The target was a DUF3892 domain-containing protein from Pseudomonadota.

Target sequence: MAHPDFYVSAVKYNSDSSHIAKLRVHVVDQITGRFKSDTYRDLTRPEVIEMIEGKKTFITIVKKTDGGWGRGANLEITSVKTDYLKTVRDESTKDNLENLPTF

Starting minibinder sequence: NPLVLVRREKLNIDGKTYTASIYAPKGKKPTLVKVRGPKASKKTAKKIKKAVQKILGKSRLLILTTYDEDGNMNAIFQPIN

Backbone model:
């Protein structure tokens, strides 16, 4: 089954800036691949990140001028290579050091 | 507190030109990059991701990519905190 869990049709920016605060998502029928455009949830950016980390999949969609929907791409999180977690290398240590206080 | 556009950079990757619009809170380091250009192959997209990681100084990014009706790419990159 190649259908995503959700389509993302819109984003809400912060009221006075260009960074994303919320994403409008639609549940995708896993059998048909269809969704209801008028049925959605508005999820916060942290909620979406947690769901991606929990292996839920999201694909962007854009309304076309003819009234149909064009598919975008999967939402992704770029990752540090997971084999670093097993070996505790210097690169993995640098990622962990981001939690250290700075002067 | 609001993000402002601080600069644009051209990224010449695999013979194609992408424009990166770089946003930051006033007086602070960048926290968001928008990239526009022709649809990227998988190889080109990896190079764009690496370039944006260097711009933001962050390895973990949330990426949202859409395509317009002509197939041109619009991608938003945000660090994960």
């Amino acid at each position: 089954m190649a259908h995503p869990d959700f389509y993302v049709s819109a984003v809400k920016y912060n009221s006075d800036s260009s960074h994303i605060a919320k994403l409008r998502v639609h549940v995708v029928d896993q059998i048909t691949g269809r969704f209801k455009s008028d049925t959605y949830r508005d999820l916060t950016r942290p909620e979406v990140i947690e769901m991606i980390e929990g292996k839920k999949t999201f694909i962007t969609i854009v309304k076309k001028t003819d009234g149909g929907w064009g598919r975008g791409a999967n939402l992704e999180i770029t990752s540090v290579k997971t084999d670093y977690l097993k070996t505790v290398r210097d690169e993995s240590t640098k990622d962990n050091l981001e939690n250290l206080p700075t002067f | 507190n609001p993000l402002v556009l601080v600069r644009r950079e051209k990224l010449n990757i695999d013979g194609k030109t992408y424009t990166a619009s770089i946003y930051a809170p006033k007086g602070k380091k960048p926290t968001l990059v928008k990239v526009r250009g022709p649809k990227a192959s998988k190889k080109t997209a990896k190079k764009i991701k690496k370039a944006v990681q260097k711009i933001l100084g962050k390895s973990r990014l949330l990426i949202l990519t859409t395509y317009d009706e002509d197939g041109n790419m619009n991608a938003i990159f945000q660090p994960i905190n």

All structures and binding effects described here came from computation rather than measurement.

The complex with the first mutant, L to A at position 62 of the binder, was predicted to be far looser than with the starting design, which remained the incumbent. Binder L62, on strand 4, had made only light contact with target R45, I52, E76 and I77, yet with alanine no reliable binding arrangement emerged. The leucine may have filled space between the proteins or supported its own strand in a way that a methyl group could not.

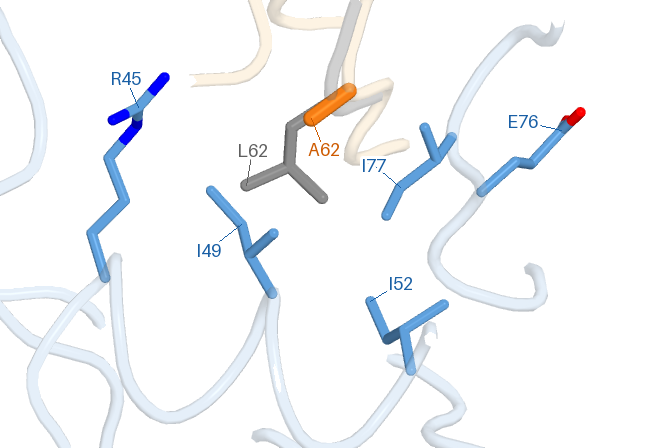
L to A at binder position 62, with the old side chain in gray, the new one in orange, and target R45, I49, I52, E76 and I77 in blue. These views use one predicted model apiece and draw its polar contacts as dashes; some don't hold up in repeat predictions, and the text doesn't count them.

Combining L to S at position 61 with E to Y at position 69 was a predicted setback. On strand 4, serine kept the backbone pairing with target T78 but lost the leucine's packing and additional hydrogen bonding there. In the loop beyond, binder E69 had rested against target K64 and hydrogen bonded to target T65, whereas tyrosine found no lasting partner. Either loss could have been responsible.

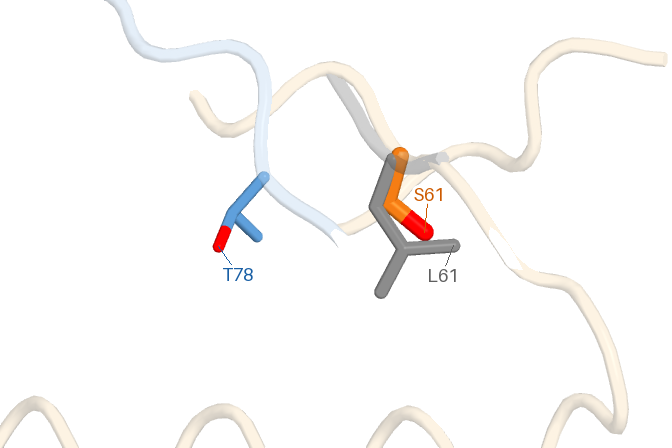
L to S at binder position 61, beside target T78.

With R to I at position 60, the binder was expected to bind far worse than the incumbent. This loop arginine had formed a salt bridge with E53 on a target helix, and the mutant could not be placed on the target with confidence. Isoleucine has neither the charge nor the reach of arginine, so the result suggested that the ion pair helped to anchor the binder.

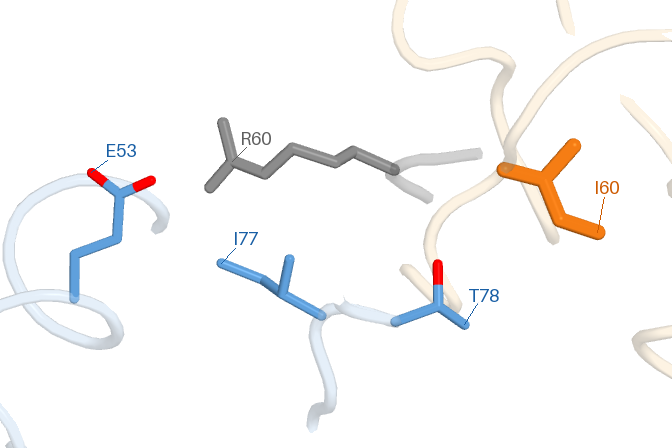
R to I at binder position 60, with target E53, I77 and T78.

Carrying I to V at position 76, the binder was predicted to track the incumbent closely. On strand 5, the isoleucine had only grazed target Y13, and valine likewise just brushed target I20 and E98. So marginal a side chain could apparently lose a carbon at little cost. The substitution was not kept.

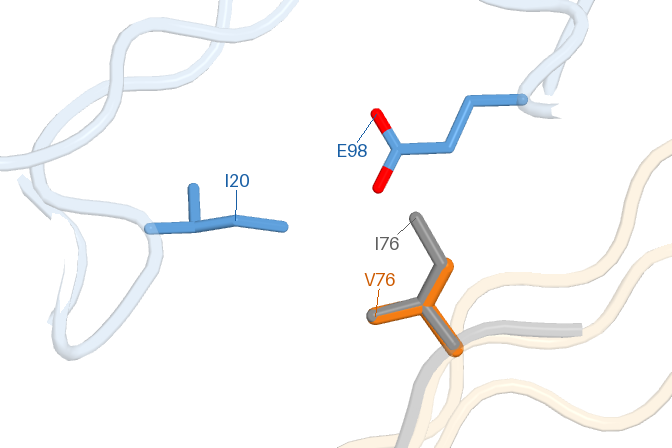
I to V at binder position 76, with target I20 and E98.

Given I to V at position 63 and E to D at position 69, the mutant was expected to roughly equal the incumbent, which stayed in place. Valine preserved strand 4's backbone pairing with target E76, while its packing moved from target T78 to E76. The shorter aspartate lost the hydrogen bonds to target T65 and scarcely reached target K64. Elsewhere, binder K49 gained packing against target E76 and binder Q53 hydrogen bonded to target T78, which may have offset the losses.

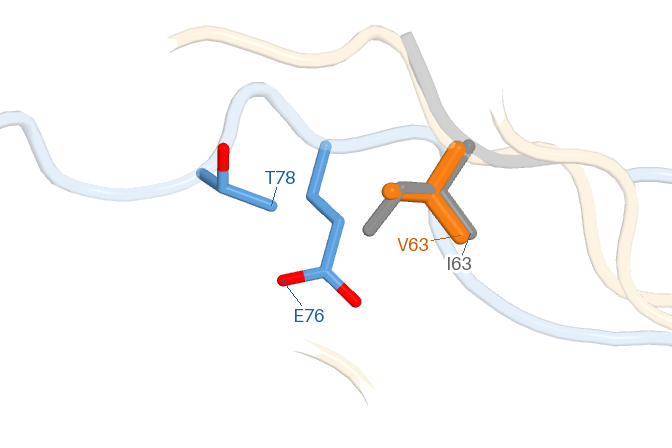
I to V at binder position 63, with target E76 and T78.

L to S at position 62 was modelled as a strongly affinity-reducing change. The leucine's glancing contacts with target R45, I52, E76 and I77 gave way to a complex with no dependable geometry. Since serine and alanine fared alike despite differing in polarity, the missing hydrophobic bulk was the likely common cause.

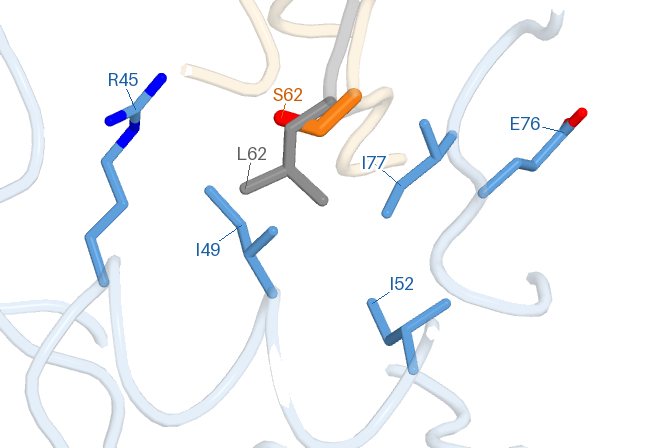
L to S at binder position 62, with target R45, I49, I52, E76 and I77.

The complex with the binder bearing Y to G at position 67 was computed to be much looser than with the incumbent. The strand 4 tyrosine had lain against target G72, and without it the binder had no convincing placement. A target glycine leaves backbone exposed for a flat ring to cover. The substitution removed that cover and may also have made the binder's strand too flexible.

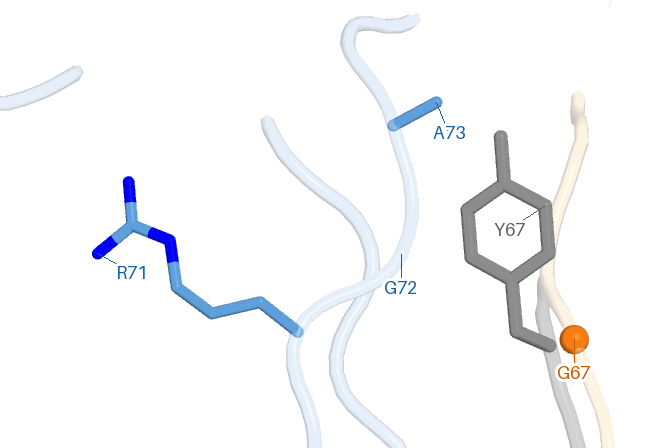
Y to G at binder position 67, with target R71, G72 and A73.

For I to Y at position 80, the prediction was a large setback. Binder I80, in the loop after strand 5, had nestled against target I49 and I77, whereas the mutant yielded no trustworthy complex. That aliphatic patch probably suited a compact, branched side chain better than a long, rigid ring with a polar tip.

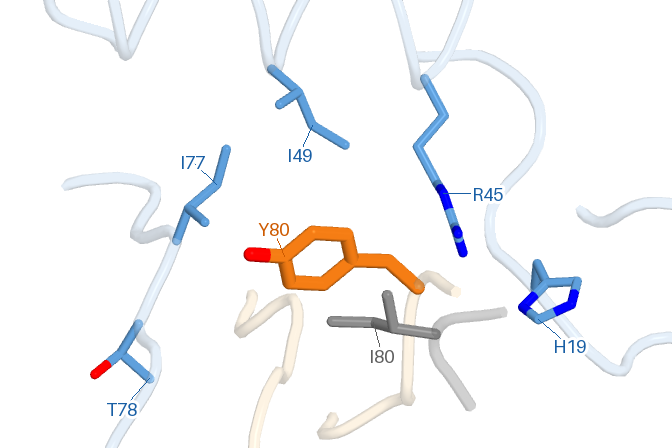
I to Y at binder position 80, with target H19, R45, I49, I77 and T78.

When I to D at position 80 was made, the binder was predicted to bind far worse than the incumbent, and its position on the target became uncertain. Aspartate was small enough to fit but would have brought a charge against target I49 and I77. Together with the tyrosine result, this implied that the site selected for both shape and hydrophobicity.

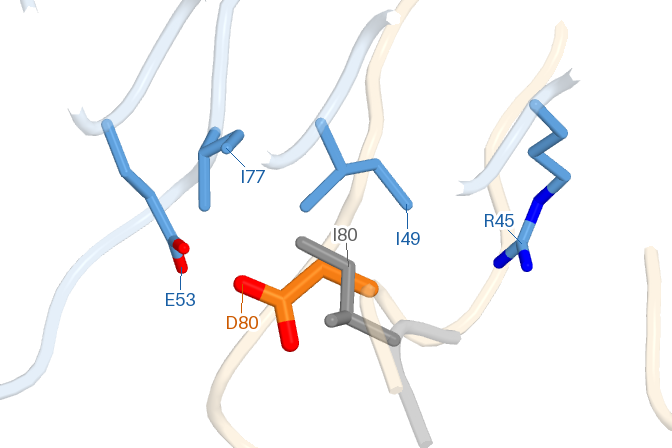
I to D at binder position 80, with target R45, I49, E53 and I77.

With L to F at position 64 included, the binder was expected to underperform the incumbent. The strand 4 leucine had contacted target I20 and L75, and phenylalanine kept both while also reaching target L23. The contacts alone did not explain the decline, although the larger ring may have fitted with some strain.

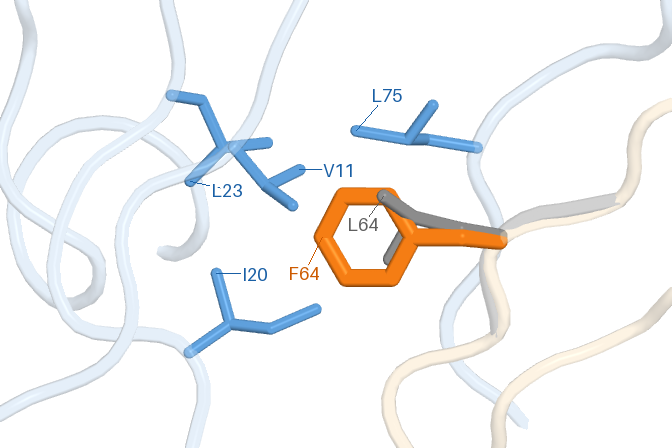
L to F at binder position 64, with target V11, I20, L23 and L75.

Given L to S at position 61 and I to F at position 63, the mutant was predicted to fall short of the incumbent. Both positions kept their backbone hydrogen bonds. Serine gave up packing against target T78, while phenylalanine lay against target E76 as well as T78. The binder also shifted: its S59 paired with the backbone of target V80, its L64 moved from target I20 to T60, and its T65 lost backbone pairing with target A73. The strand may have been seated less well, but neither substitution could be blamed alone.

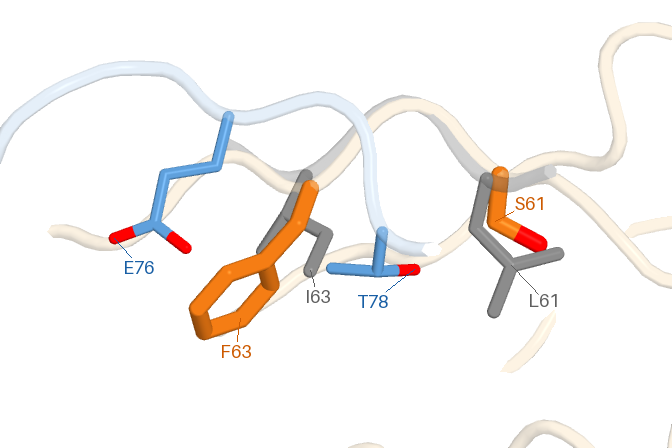
I to F at binder position 63 and L to S at position 61, with target E76 and T78.

Together, Y to D at position 67 and E to Y at position 69 sharply reduced the computed affinity. The original residues had covered target G72 and engaged target K64 and T65, but the mutant found no well-defined binding mode. Losing the ring at position 67 could have sufficed, as the glycine mutant suggested, though the accompanying substitution may have contributed.

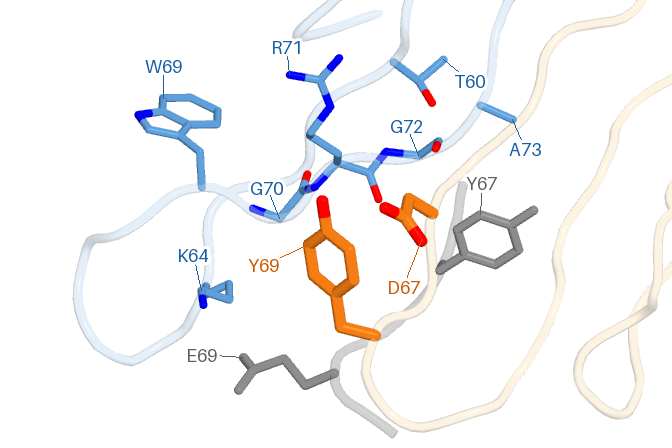
Y to D at binder position 67 and E to Y at position 69, with target residues including T60, K64, G72 and A73.

The complex with the binder bearing Q to E at position 78 was predicted to be tighter, and this mutant became the incumbent. On strand 5, glutamine had simply leaned on target I20. Glutamate retained that contact, hydrogen bonded to the backbone of I20, touched target H19 and formed a salt bridge with target R45. Because the side chains were nearly the same size, the gain probably came from placing a carboxylate near a positive charge and a backbone donor.

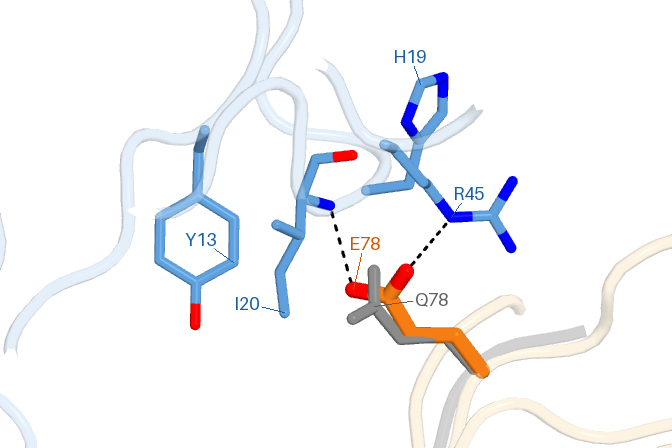
Q to E at binder position 78, with target Y13, H19, I20 and R45.

L to Q at position 3, made on the new incumbent, was a neutral change in the prediction and was not retained. The leucine, in the binder's N-terminal loop, had rested against target S18. Glutamine instead hydrogen bonded to the backbone of target S17, and the binder shifted. One modest contact seemed to have replaced another of similar worth.

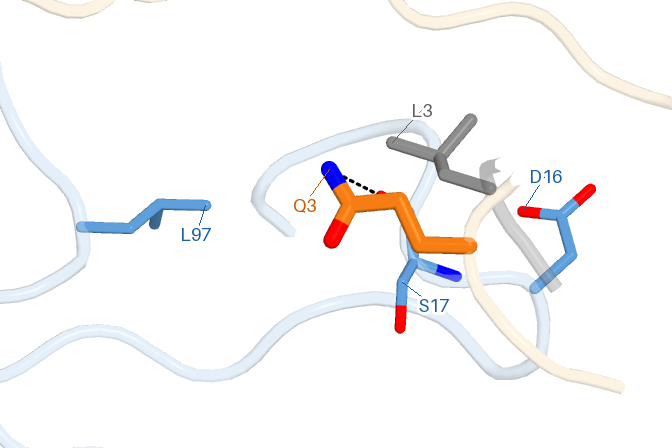
L to Q at binder position 3, with target D16, S17 and L97.

With Y to H at position 67, the binder was expected to bind much worse. The incumbent's tyrosine had covered target G72 and A73, whereas the histidine mutant could not be positioned reliably. Aromatic character alone thus appeared insufficient, perhaps because the imidazole was too small or too polar for this surface.

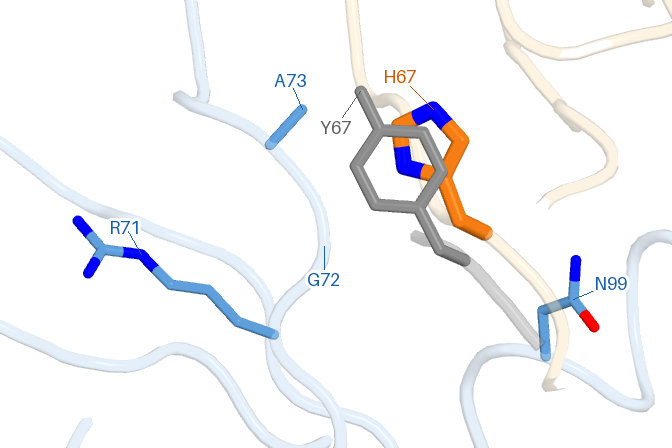
Y to H at binder position 67, with target R71, G72, A73 and N99.

With I to V at position 63 as its only new substitution, the binder was predicted to stay level with the incumbent, and did not replace it. Valine kept the backbone pairing and packing with target E76 but lost contact with target T78. As the binder moved, its K49 gained packing against target E76 and its L64 traded target I20 for T60. This agreed with the earlier valine mutant and suggested that a slightly smaller β-branched residue served the strand about as well.

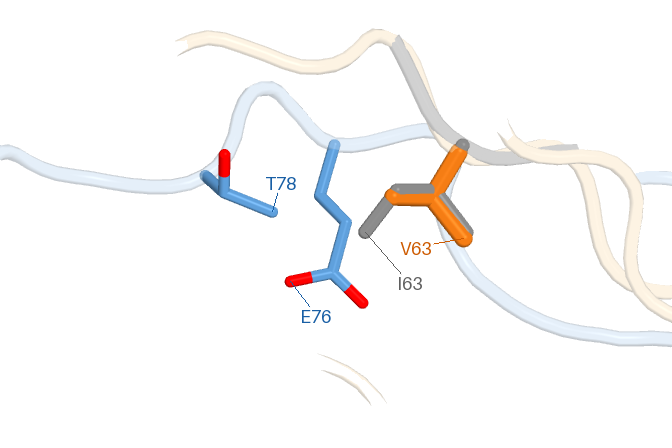
I to V at binder position 63, shown against target E76 and T78.

Given N to E at position 12 and Y to F at position 67, the mutant was expected to surpass the incumbent, and both substitutions were carried forward alongside E78. Binder position 12, on strand 1, had no persistent contact with the target before or after. Phenylalanine covered target G72 and A73 as tyrosine had, so the hydroxyl appeared dispensable. A less polar ring may have suited that surface, but the unchanged contacts did not explain the gain, and an indirect effect of binder E12 could not be excluded.

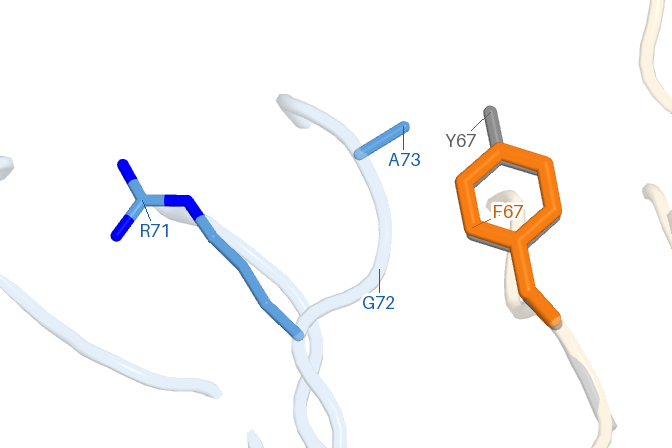
Y to F at binder position 67, with target R71, G72 and A73.

S to Q at position 59 was modelled as an affinity-enhancing change and was kept. The loop serine had made a backbone hydrogen bond with target T78 and lain against target V80, whereas glutamine only skimmed both. These weaker local contacts did not account for the improvement, which may have come from the accompanying shift in the binder's placement.

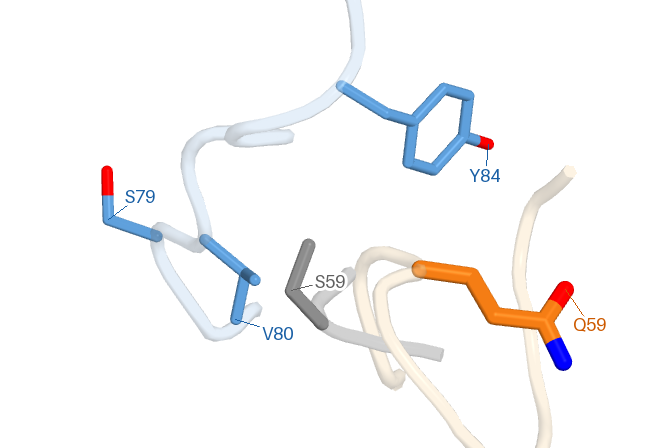
S to Q at binder position 59, with target S79, V80 and Y84.

That mutant was the best design overall. It combined N to E at position 12, S to Q at position 59, Y to F at position 67 and Q to E at position 78. Its interface was modelled with confidence, and it was predicted to bind far better than the starting design.

Final sequence: NPLVLVRREKLEIDGKTYTASIYAPKGKKPTLVKVRGPKASKKTAKKIKKAVQKILGKQRLLILTTFDEDGNMNAIFEPIN

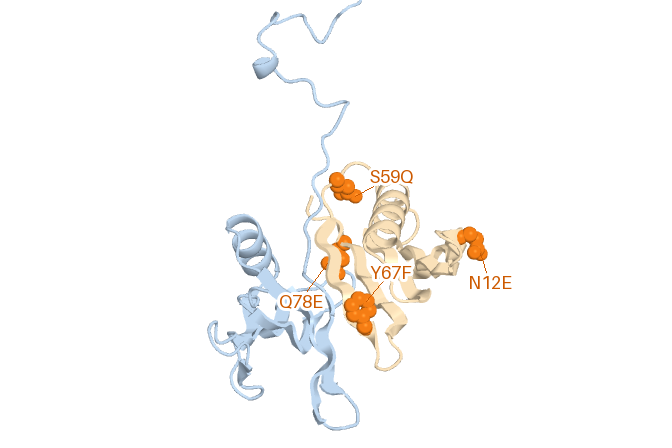
The whole final complex, with the target in pale blue, the binder in pale orange and the side chains that differ from the start as orange spheres.

Taken together, the predictions favored a binder whose strand 4 paired with the target's backbone, joining binder positions 61, 63 and 65 to target T78, E76 and A73, respectively. Along that strand they preferred leucine to small residues at position 62 and to phenylalanine at position 64, and accepted isoleucine or valine at position 63. Leucine was also the safer choice at position 61, although serine was only tried alongside other substitutions. Position 67 called for a six-membered aromatic ring over target G72 and A73, and position 80 for a compact hydrophobic residue such as isoleucine against target I49 and I77.

Around this core, the predictions favored complementary charges, with binder R60 facing target E53 and binder E78 facing target R45. Binder K49 also formed a salt bridge with target E76, though it was never varied. Glutamine was preferred to serine at binder position 59, while positions 3 and 76 tolerated the substitutions tried. The changes to avoid most, by predicted binding, were shrinking the binder's L62, exchanging its R60 for a hydrophobic residue, putting a small or strongly polar residue at position 67, and introducing a bulky ring or a negative charge at position 80.